# A nanobody against a DUF2218 protein from Marinagarivorans algicola

The surface this nanobody covers is mostly helical, with an adjoining strand and loops, and it mixes charged side chains with histidines and hydrophobic residues. It belongs to a DUF2218 domain-containing protein from Marinagarivorans algicola, and the sequence here may be just one domain of that protein.

Target: MMNYQKINQATAYVSSEKSGFLMAKLSRHFSHKIDVQYTEKATVMTFSIGVCKIFIEKNLLRIECASPSVDELKELMDVIKSHFDRFASKEGVTVTWS

Starting nanobody: QVQLQESGGGLVQAGGSLRLSCAASGNTFDIYIMGWYRQAPGKEREFVASIRRAGGTNYADSVKGRFTISRDNAKNTVYLQMNSLKPEDTAVYYCAVADYASGGNFGGDAYWGQGTQVTVSS

Backbone model:
């Protein structure tokens, strides 16, 4: 059966020498409450309001959010940005959605 | 652990207004959805309104157009502005909060306040 859901997506890129540490910290924080599939190069975090995937390429994090609706995407983007920015405050980087 | 402190209840004439507040303290970083339920004597607790962290709201049909929910994320506080109050709005109003794992619902892992009484006289 073909995909009948409208998929809403957002992407951000964050450059940091601490990219691995930041992805690991974010993944660990959520792993106590949601399903998190984590490797050194990627994480997939499955929230009730959508899925956030993060991929590492050297010092670059590619953060992808996808949700079934525009309103849920807005909520997921807010959850990810608020947590990431807090964890990355020492590094002086923030999530800016493309 | 999250602690909730409700305020703003009281006695009001029909047609009047009240503003409820609920401040969350403790481990509040992961609070995602905040809301209000109410329970009249001898009845089941019923949903009134909820608001998600980015501002998405939901209202029970019985209060739409009369009640407005809002929140201040910096203060971890949710508000319920209740206008055009009716005697059938008389109830104990409970604040509830839950994290992002709840899916926008106040399930068994939600935190609940102790309640504040709202009495609307005719």
């Amino acid at each position: 059966m073909m995909n009948y859901q409208k998929i809403n997506q957002a992407t951000a890129y964050v450059s940091s020498e601490k990219s691995g540490f930041l992805m690991a910290k974010l993944s660990r924080h959520f792993s106590h409450k949601i399903d998190v599939q984590y490797t050194e190069k990627a994480t997939v975090m499955t929230f009730s309001i959508g899925v956030c995937k993060i991929f590492i390429e050297k010092n670059l994090l590619r953060i992808e959010c996808a949700s079934p609706s525009v309103d849920e995407l807005k909520e997921l983007m807010d959850v990810i940005k608020s947590h990431f920015d807090r964890f990355a405050s020492k590094e002086g980087v923030t999530v800016t959605w493309s | 652990q999250v602690q909730l402190q409700e305020s703003g209840g009281g006695l009001v004439q029909a047609g009047g207004s009240l503003r409820l507040s609920c401040a969350a303290s403790g481990n509040t970083f992961d609070i995602y959805i905040m809301g209000w339920y109410r329970q009249a004597p001898g009845k089941e607790r019923e949903f009134v309104a909820s608001i998600r962290r980015a501002g998405g709201t939901n209202y029970a049909d019985s209060v739409k157009g009369r009640f407005t929910i809002s929140r201040d994320n910096a203060k971890n506080t949710v508000y319920l502005q209740m206008n055009s109050l009716k005697p059938e709005d008389t109830a104990v109003y409970y604040c509830a909060v839950a994290d992002y794992a709840s899916g926008g619902n106040f399930g068994g892992d939600a935190y609940w306040g102790q309640g504040t009484q709202v009495t609307v006289s005719s």

Numbering runs sequentially along each chain and follows no antibody scheme. All structures and binding effects here come from calculation, not experiment.

At the start, CDR1 lies against the target's H29, H83, R86 and F87. CDR2 meets the target's acidic E75 and D78, while CDR3 reaches its K33, F47 and S48. Each design changes the template, meaning the best nanobody so far, and is compared with it.

## Design 1

F29M, R53I, G55T and G56A together are computed to be unfavorable. No reliable pose emerges, so we can only consider the template's contacts. In CDR1, F29 rests against the target's H29, H83, R86 and F87, and methionine lacks its flat ring. In CDR2, isoleucine cannot reproduce the salt bridge from R53 to target D78, and both glycines gain bulk beside target E75. Any of these could contribute.

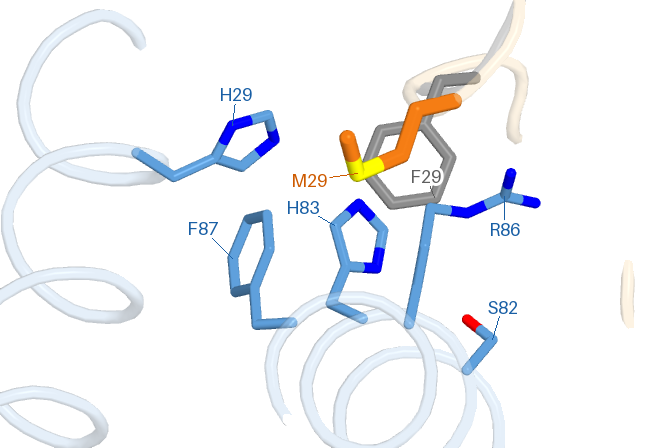
F29M near target H29, H83, R86 and F87, with the old side chain gray, the new one orange and target residues blue. Dashes in these pictures mark polar contacts in a single prediction; the description keeps to bonds found in a majority of the models.

## Design 2

With R53K and G55S, the modelled interaction gets weaker. Lysine keeps the charge that pairs with target D78, but offers fewer hydrogen-bonding directions than arginine. Serine adds a side chain where glycine only grazes target E75. The variant cannot be placed with confidence, and the two effects cannot be separated.

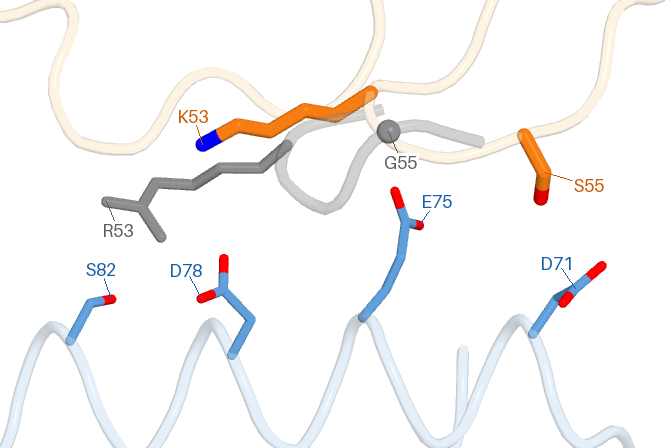
R53K and G55S with target D71, E75, D78 and S82.

## Design 3

The combination of D30T, G55S, G56N and Y100P is disfavored by the calculation. In the template, D30 hydrogen-bonds to target H29 and H83, and the backbone of G56 bonds to target E75. Y100 in CDR3 packs against target F30 and F47, with a backbone bond to target S48. Proline removes both that ring and a backbone NH, but with several changes and no dependable pose, the cause stays open.

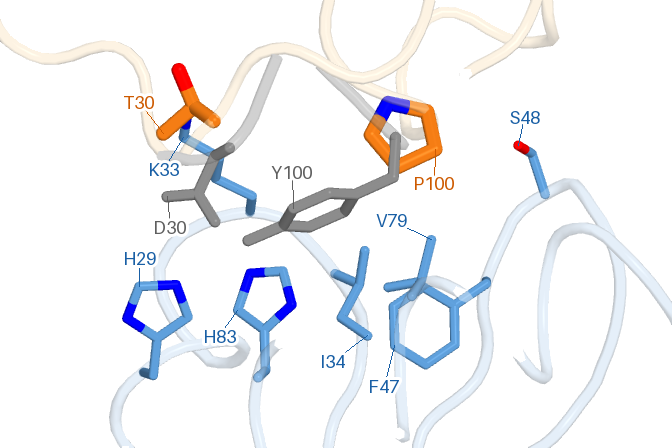
Y100P and D30T laid onto the template's pose, with target H29, K33, F47, S48 and H83.

## Design 4

Y32F with A101S is predicted to stabilize the complex. In CDR1, Y32 packs only against target E75, whereas F32 also reaches the target's I49 and V79, hydrophobic neighbors that plausibly suit a ring without a hydroxyl. In CDR3, A101 merely brushes target K33 and S48, while S101 settles against K33, as does the binder's D30. Neither change is tested alone, and both enter the template.

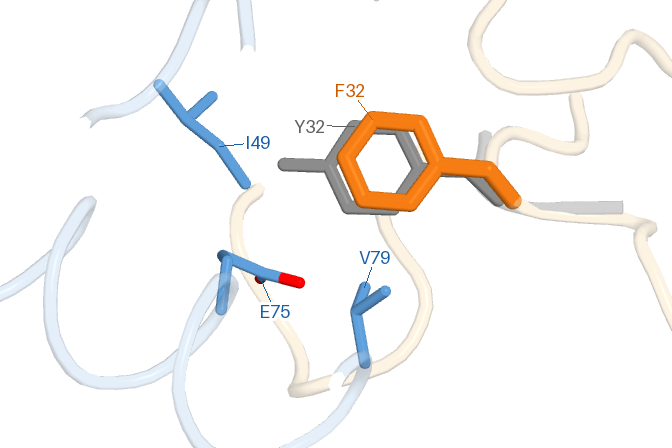
Y32F with target I49, E75 and V79.

## Design 5

F29G is predicted to be very harmful. It strips away the ring lying against target H29, H83, R86 and F87, and no convincing pose remains. Since this is a single change, it suggests that the ring is an anchor, although glycine may also loosen CDR1.

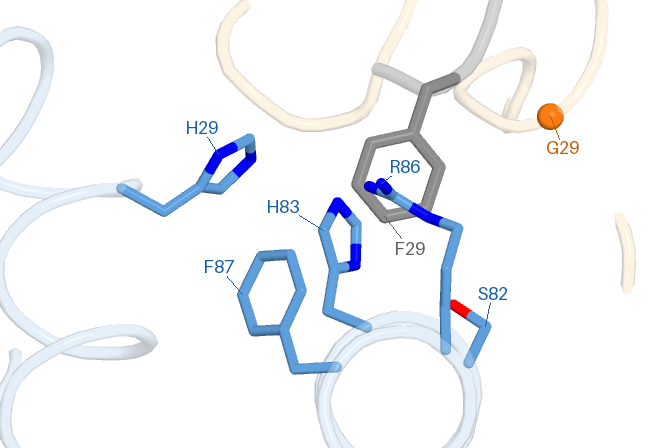
F29G with target H29, H83, R86 and F87.

## Design 6

The calculation strongly disfavors G55D. In the current template, the backbone of G55 hydrogen-bonds to target E75, and the variant has no reliable pose. Aspartate would put one carboxylate beside another. Yet designs with neutral residues here also lost ground, albeit with other changes, so the loop may need glycine's small size or conformational freedom.

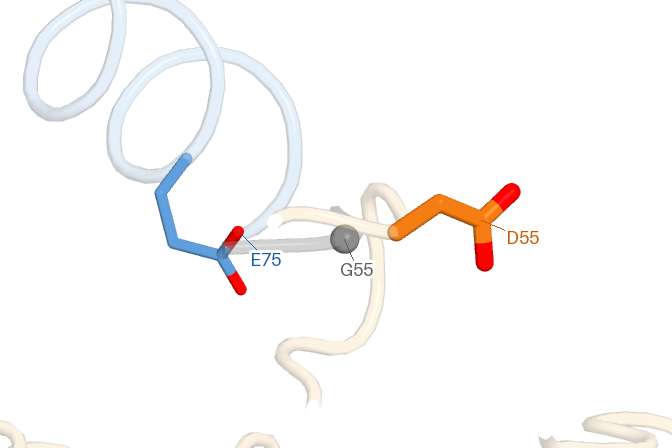
G55D beside target E75.

## Design 7

F29E is computed to be highly unfavorable. Glutamate could in principle pair with target R86, but it cannot supply the broad face that phenylalanine presents to that residue and to target H29, H83 and F87. The pose is uncertain, and I infer that opposite charge is a poor substitute for this packing.

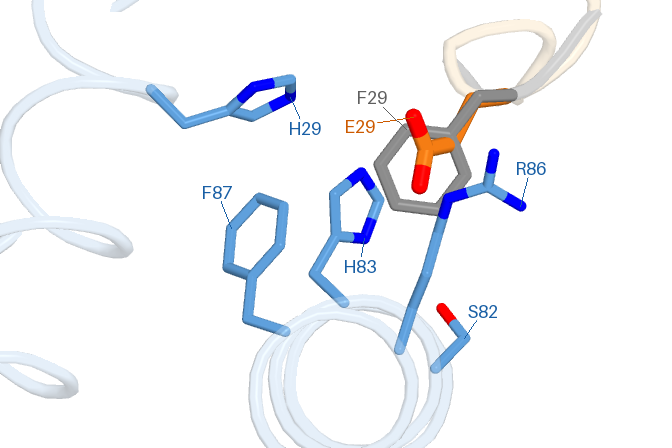
F29E laid onto the template's pose, with target H29, H83, R86 and F87.

## Design 8

F29Y, R53T, Y100L and S101D make the modelled interaction much weaker. R53 now engages both D78 and S82 of the target, and threonine is short and uncharged. Leucine replaces a ring that touches target F30, K33, V79 and H83, while aspartate replaces the serine against target K33. With no trustworthy pose and so much altered, we cannot tell whether tyrosine alone would serve at binder position 29.

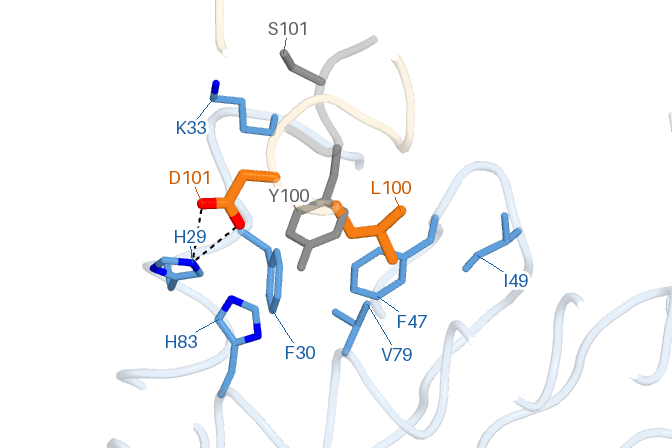
Y100L and S101D with target F30, K33, V79 and H83.

## Design 9

F29Q is predicted to destabilize the complex. Of the ring's partners, glutamine keeps only target R86, and the nanobody shifts. Its D30 gives up target H29, K33 and H83 for a salt bridge to R86. Its F32 picks up target D78, and D99 bonds to target H29. These new contacts apparently do not repay the loss of the aromatic anchor and its neighboring bonds.

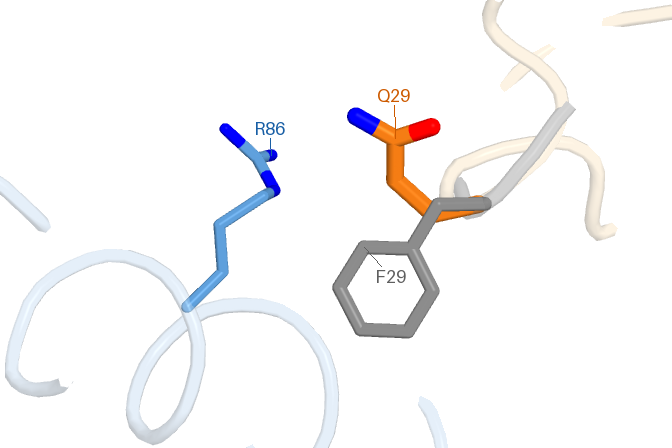
F29Q with target R86, the template laid onto the new pose.

## Design 10

Together, F29S, R52W, G55K and G103S are strongly disfavored by the calculation. Serine again removes the CDR1 ring. Bulky residues replace R52, which packs against target E75, and G55, whose backbone bonds to it. G103, with its backbone bond to target S48, also gains a side chain. No pose is dependable, so whether lysine could pair with E75 remains unanswered.

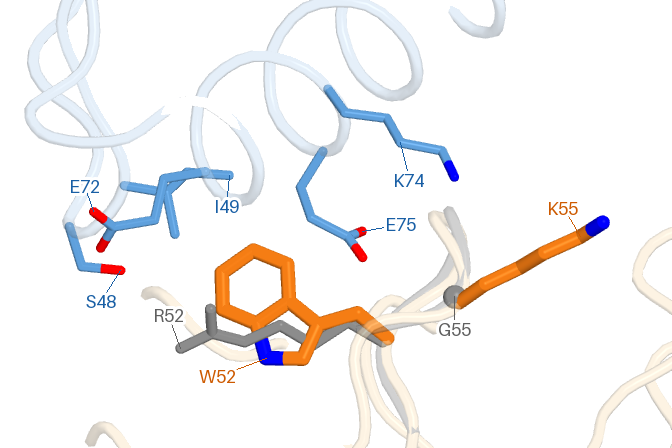
R52W and G55K laid onto the template's pose, with target I49, E72, K74 and E75.

## Design 11

With G56S, the modelled interaction gets stronger. Glycine offers target E75 only a backbone hydrogen bond. Serine keeps that bond, adds another from its side chain and packs against the glutamate. A small hydroxyl donor suits a carboxylate already held close to the loop, which probably explains the gain. S56 joins the template.

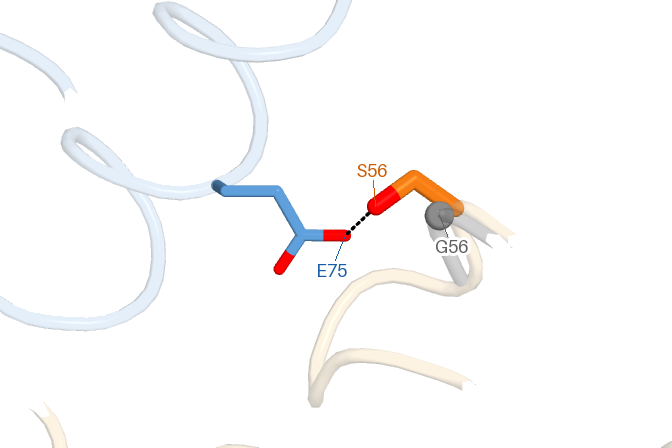
G56S beside target E75.

## Design 12

The CDR3 pair S102R and G104R is predicted to be very harmful. S102 has no lasting target contact, and R102 only skims target S48. G104 lightly touches S48, but R104 finds no steady partner. Elsewhere, the binder's A54 loses target D78, and Y100 loses target H29 and K33. The arginines seem to disturb existing contacts while adding little.

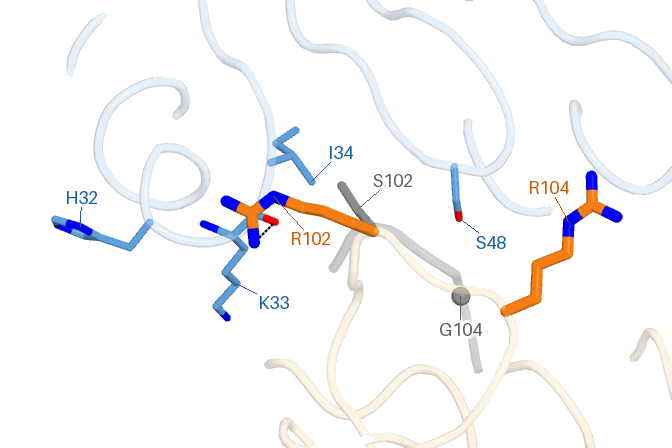
S102R and G104R with target H32, K33, I34 and S48.

## Design 13

D30S, G55Y, S56N and G103Y are predicted to destabilize the complex severely. D30 bonds to target H29 and H83 and now forms a salt bridge with target K33, which serine cannot do. The changes also remove the hydroxyl of S56 from target E75 and put large rings in place of glycines near target E75 and S48. There is no reliable pose to tell these effects apart.

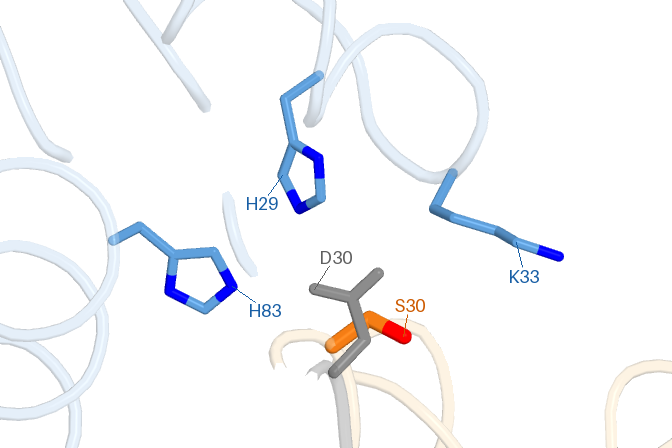
D30S with target H29, K33 and H83.

## Design 14

R52G, A98G, S102R and G108P together are computed to be favorable. Glycine largely gives up the packing of R52 against target E75, while R102 now lies against the target's loop residues I34 and D35, where a long, positive side chain seems well suited. Binder positions 98 and 108 have no steady target contact before or after, so any effect there is probably on CDR3 shape.

Elsewhere in the binder, F32 trades target I49 and E75 for H83, and R53 packs less against target D78 but keeps the salt bridge. S56 reaches target D71, and Y100 gains a backbone-to-backbone bond with target S48. No one change can take the credit, and all four enter the template. S102R also appeared in design 12, so its neighbors seem to matter.

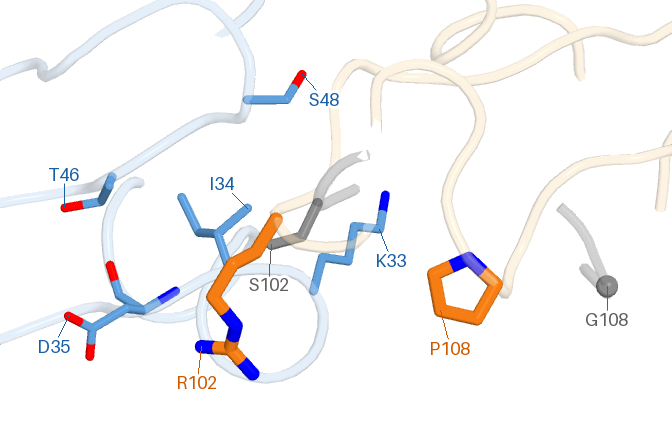
S102R and G108P with target K33, I34, D35 and S48.

## Design 15

A110S is predicted to be harmless, with no clear benefit. Neither side chain at this CDR3 position makes steady contact with the target. The binder's R102 gains packing and a hydrogen bond to the backbone of target K33, but this makes little overall difference, and the template keeps alanine.

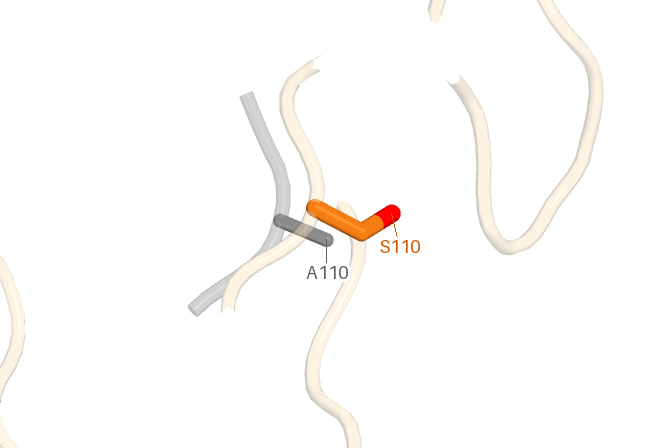
A110S, with no target residue close enough to draw.

## Design 16

The modelled interaction weakens with G52Y and G104R. Tyrosine restores packing against target E75, while R104 again finds no stable partner. The binder's F32 moves from target H83 back to I49 and E75. D30 gains packing against target H29 but loses its salt bridge to target K33, and S56 loses target D71. Both designs carrying G104R fare worse, which casts suspicion on it without isolating it.

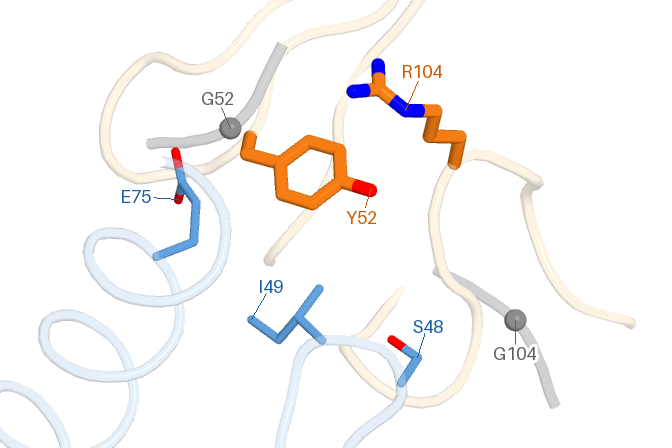
G52Y and G104R with target S48, I49 and E75.

## Design 17

S56N is computed to be strongly unfavorable. Asparagine keeps the backbone bond to target E75 and the packing against target D71 and E75, but loses the side-chain hydrogen bond. The binder's D30 also loses its salt bridge to target K33, while Y100 gains a bond to E75. Serine's short reach seems to matter, though these contacts only partly explain so large a drop.

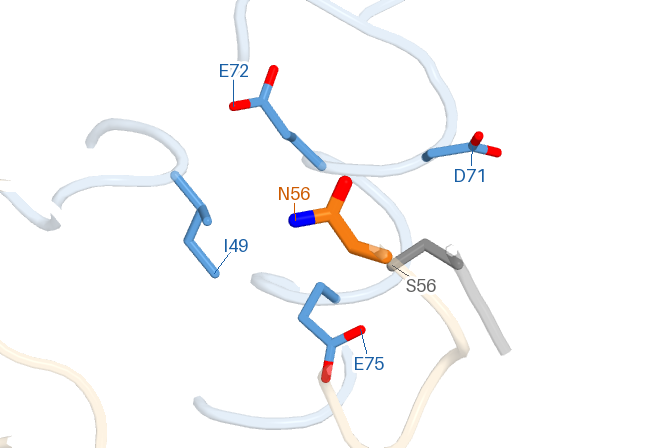
S56N with target I49, D71, E72 and E75.

## What the predictions favor

The best nanobody overall is design 14, carrying Y32F, R52G, G56S, A98G, A101S, S102R and G108P. Its predicted interaction is far stronger than the starting one, although the modelled interface is only moderately confident.

Final nanobody: QVQLQESGGGLVQAGGSLRLSCAASGNTFDIFIMGWYRQAPGKEREFVASIGRAGSTNYADSVKGRFTISRDNAKNTVYLQMNSLKPEDTAVYYCAVGDYSRGGNFGPDAYWGQGTQVTVSS

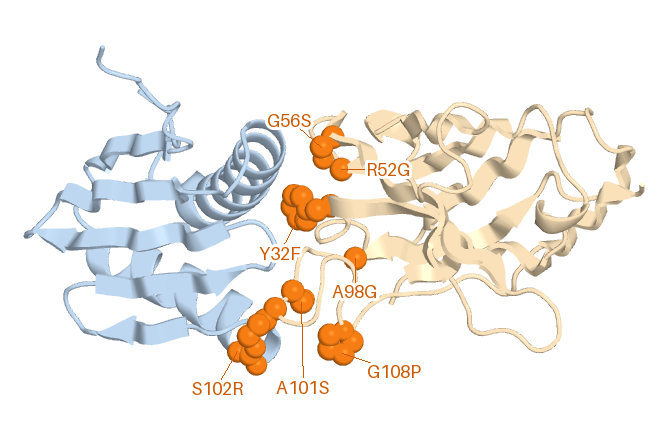
The final complex, with the target pale blue, the binder pale orange and side chains that differ from the start as orange spheres.

In CDR1, the predictions favor phenylalanine at position 29 against target H83 and R86, and aspartate at 30 among target H29, K33 and H83. F32 supplies a hydrophobic ring beside target V79, though its benefit is seen only together with A101S.

In CDR2, they favor surrounding target E75 with hydrogen bonds from the backbone of binder residues 53 to 56 and the hydroxyl of S56, while R53 pairs with target D78. In CDR3, the best model pairs D99 with target K33, has Y100 and N105 bond to target S48, packs the Y100 ring against target I49 and V79, and lays R102 against target I34 and D35.

The clearest things to avoid, on these calculations, are glycine, glutamate or glutamine at binder position 29, aspartate at 55 and asparagine at 56. Other replacements of G55, replacements of D30, R53 or Y100, and arginine at 104 also look risky, but that evidence comes only from combined changes.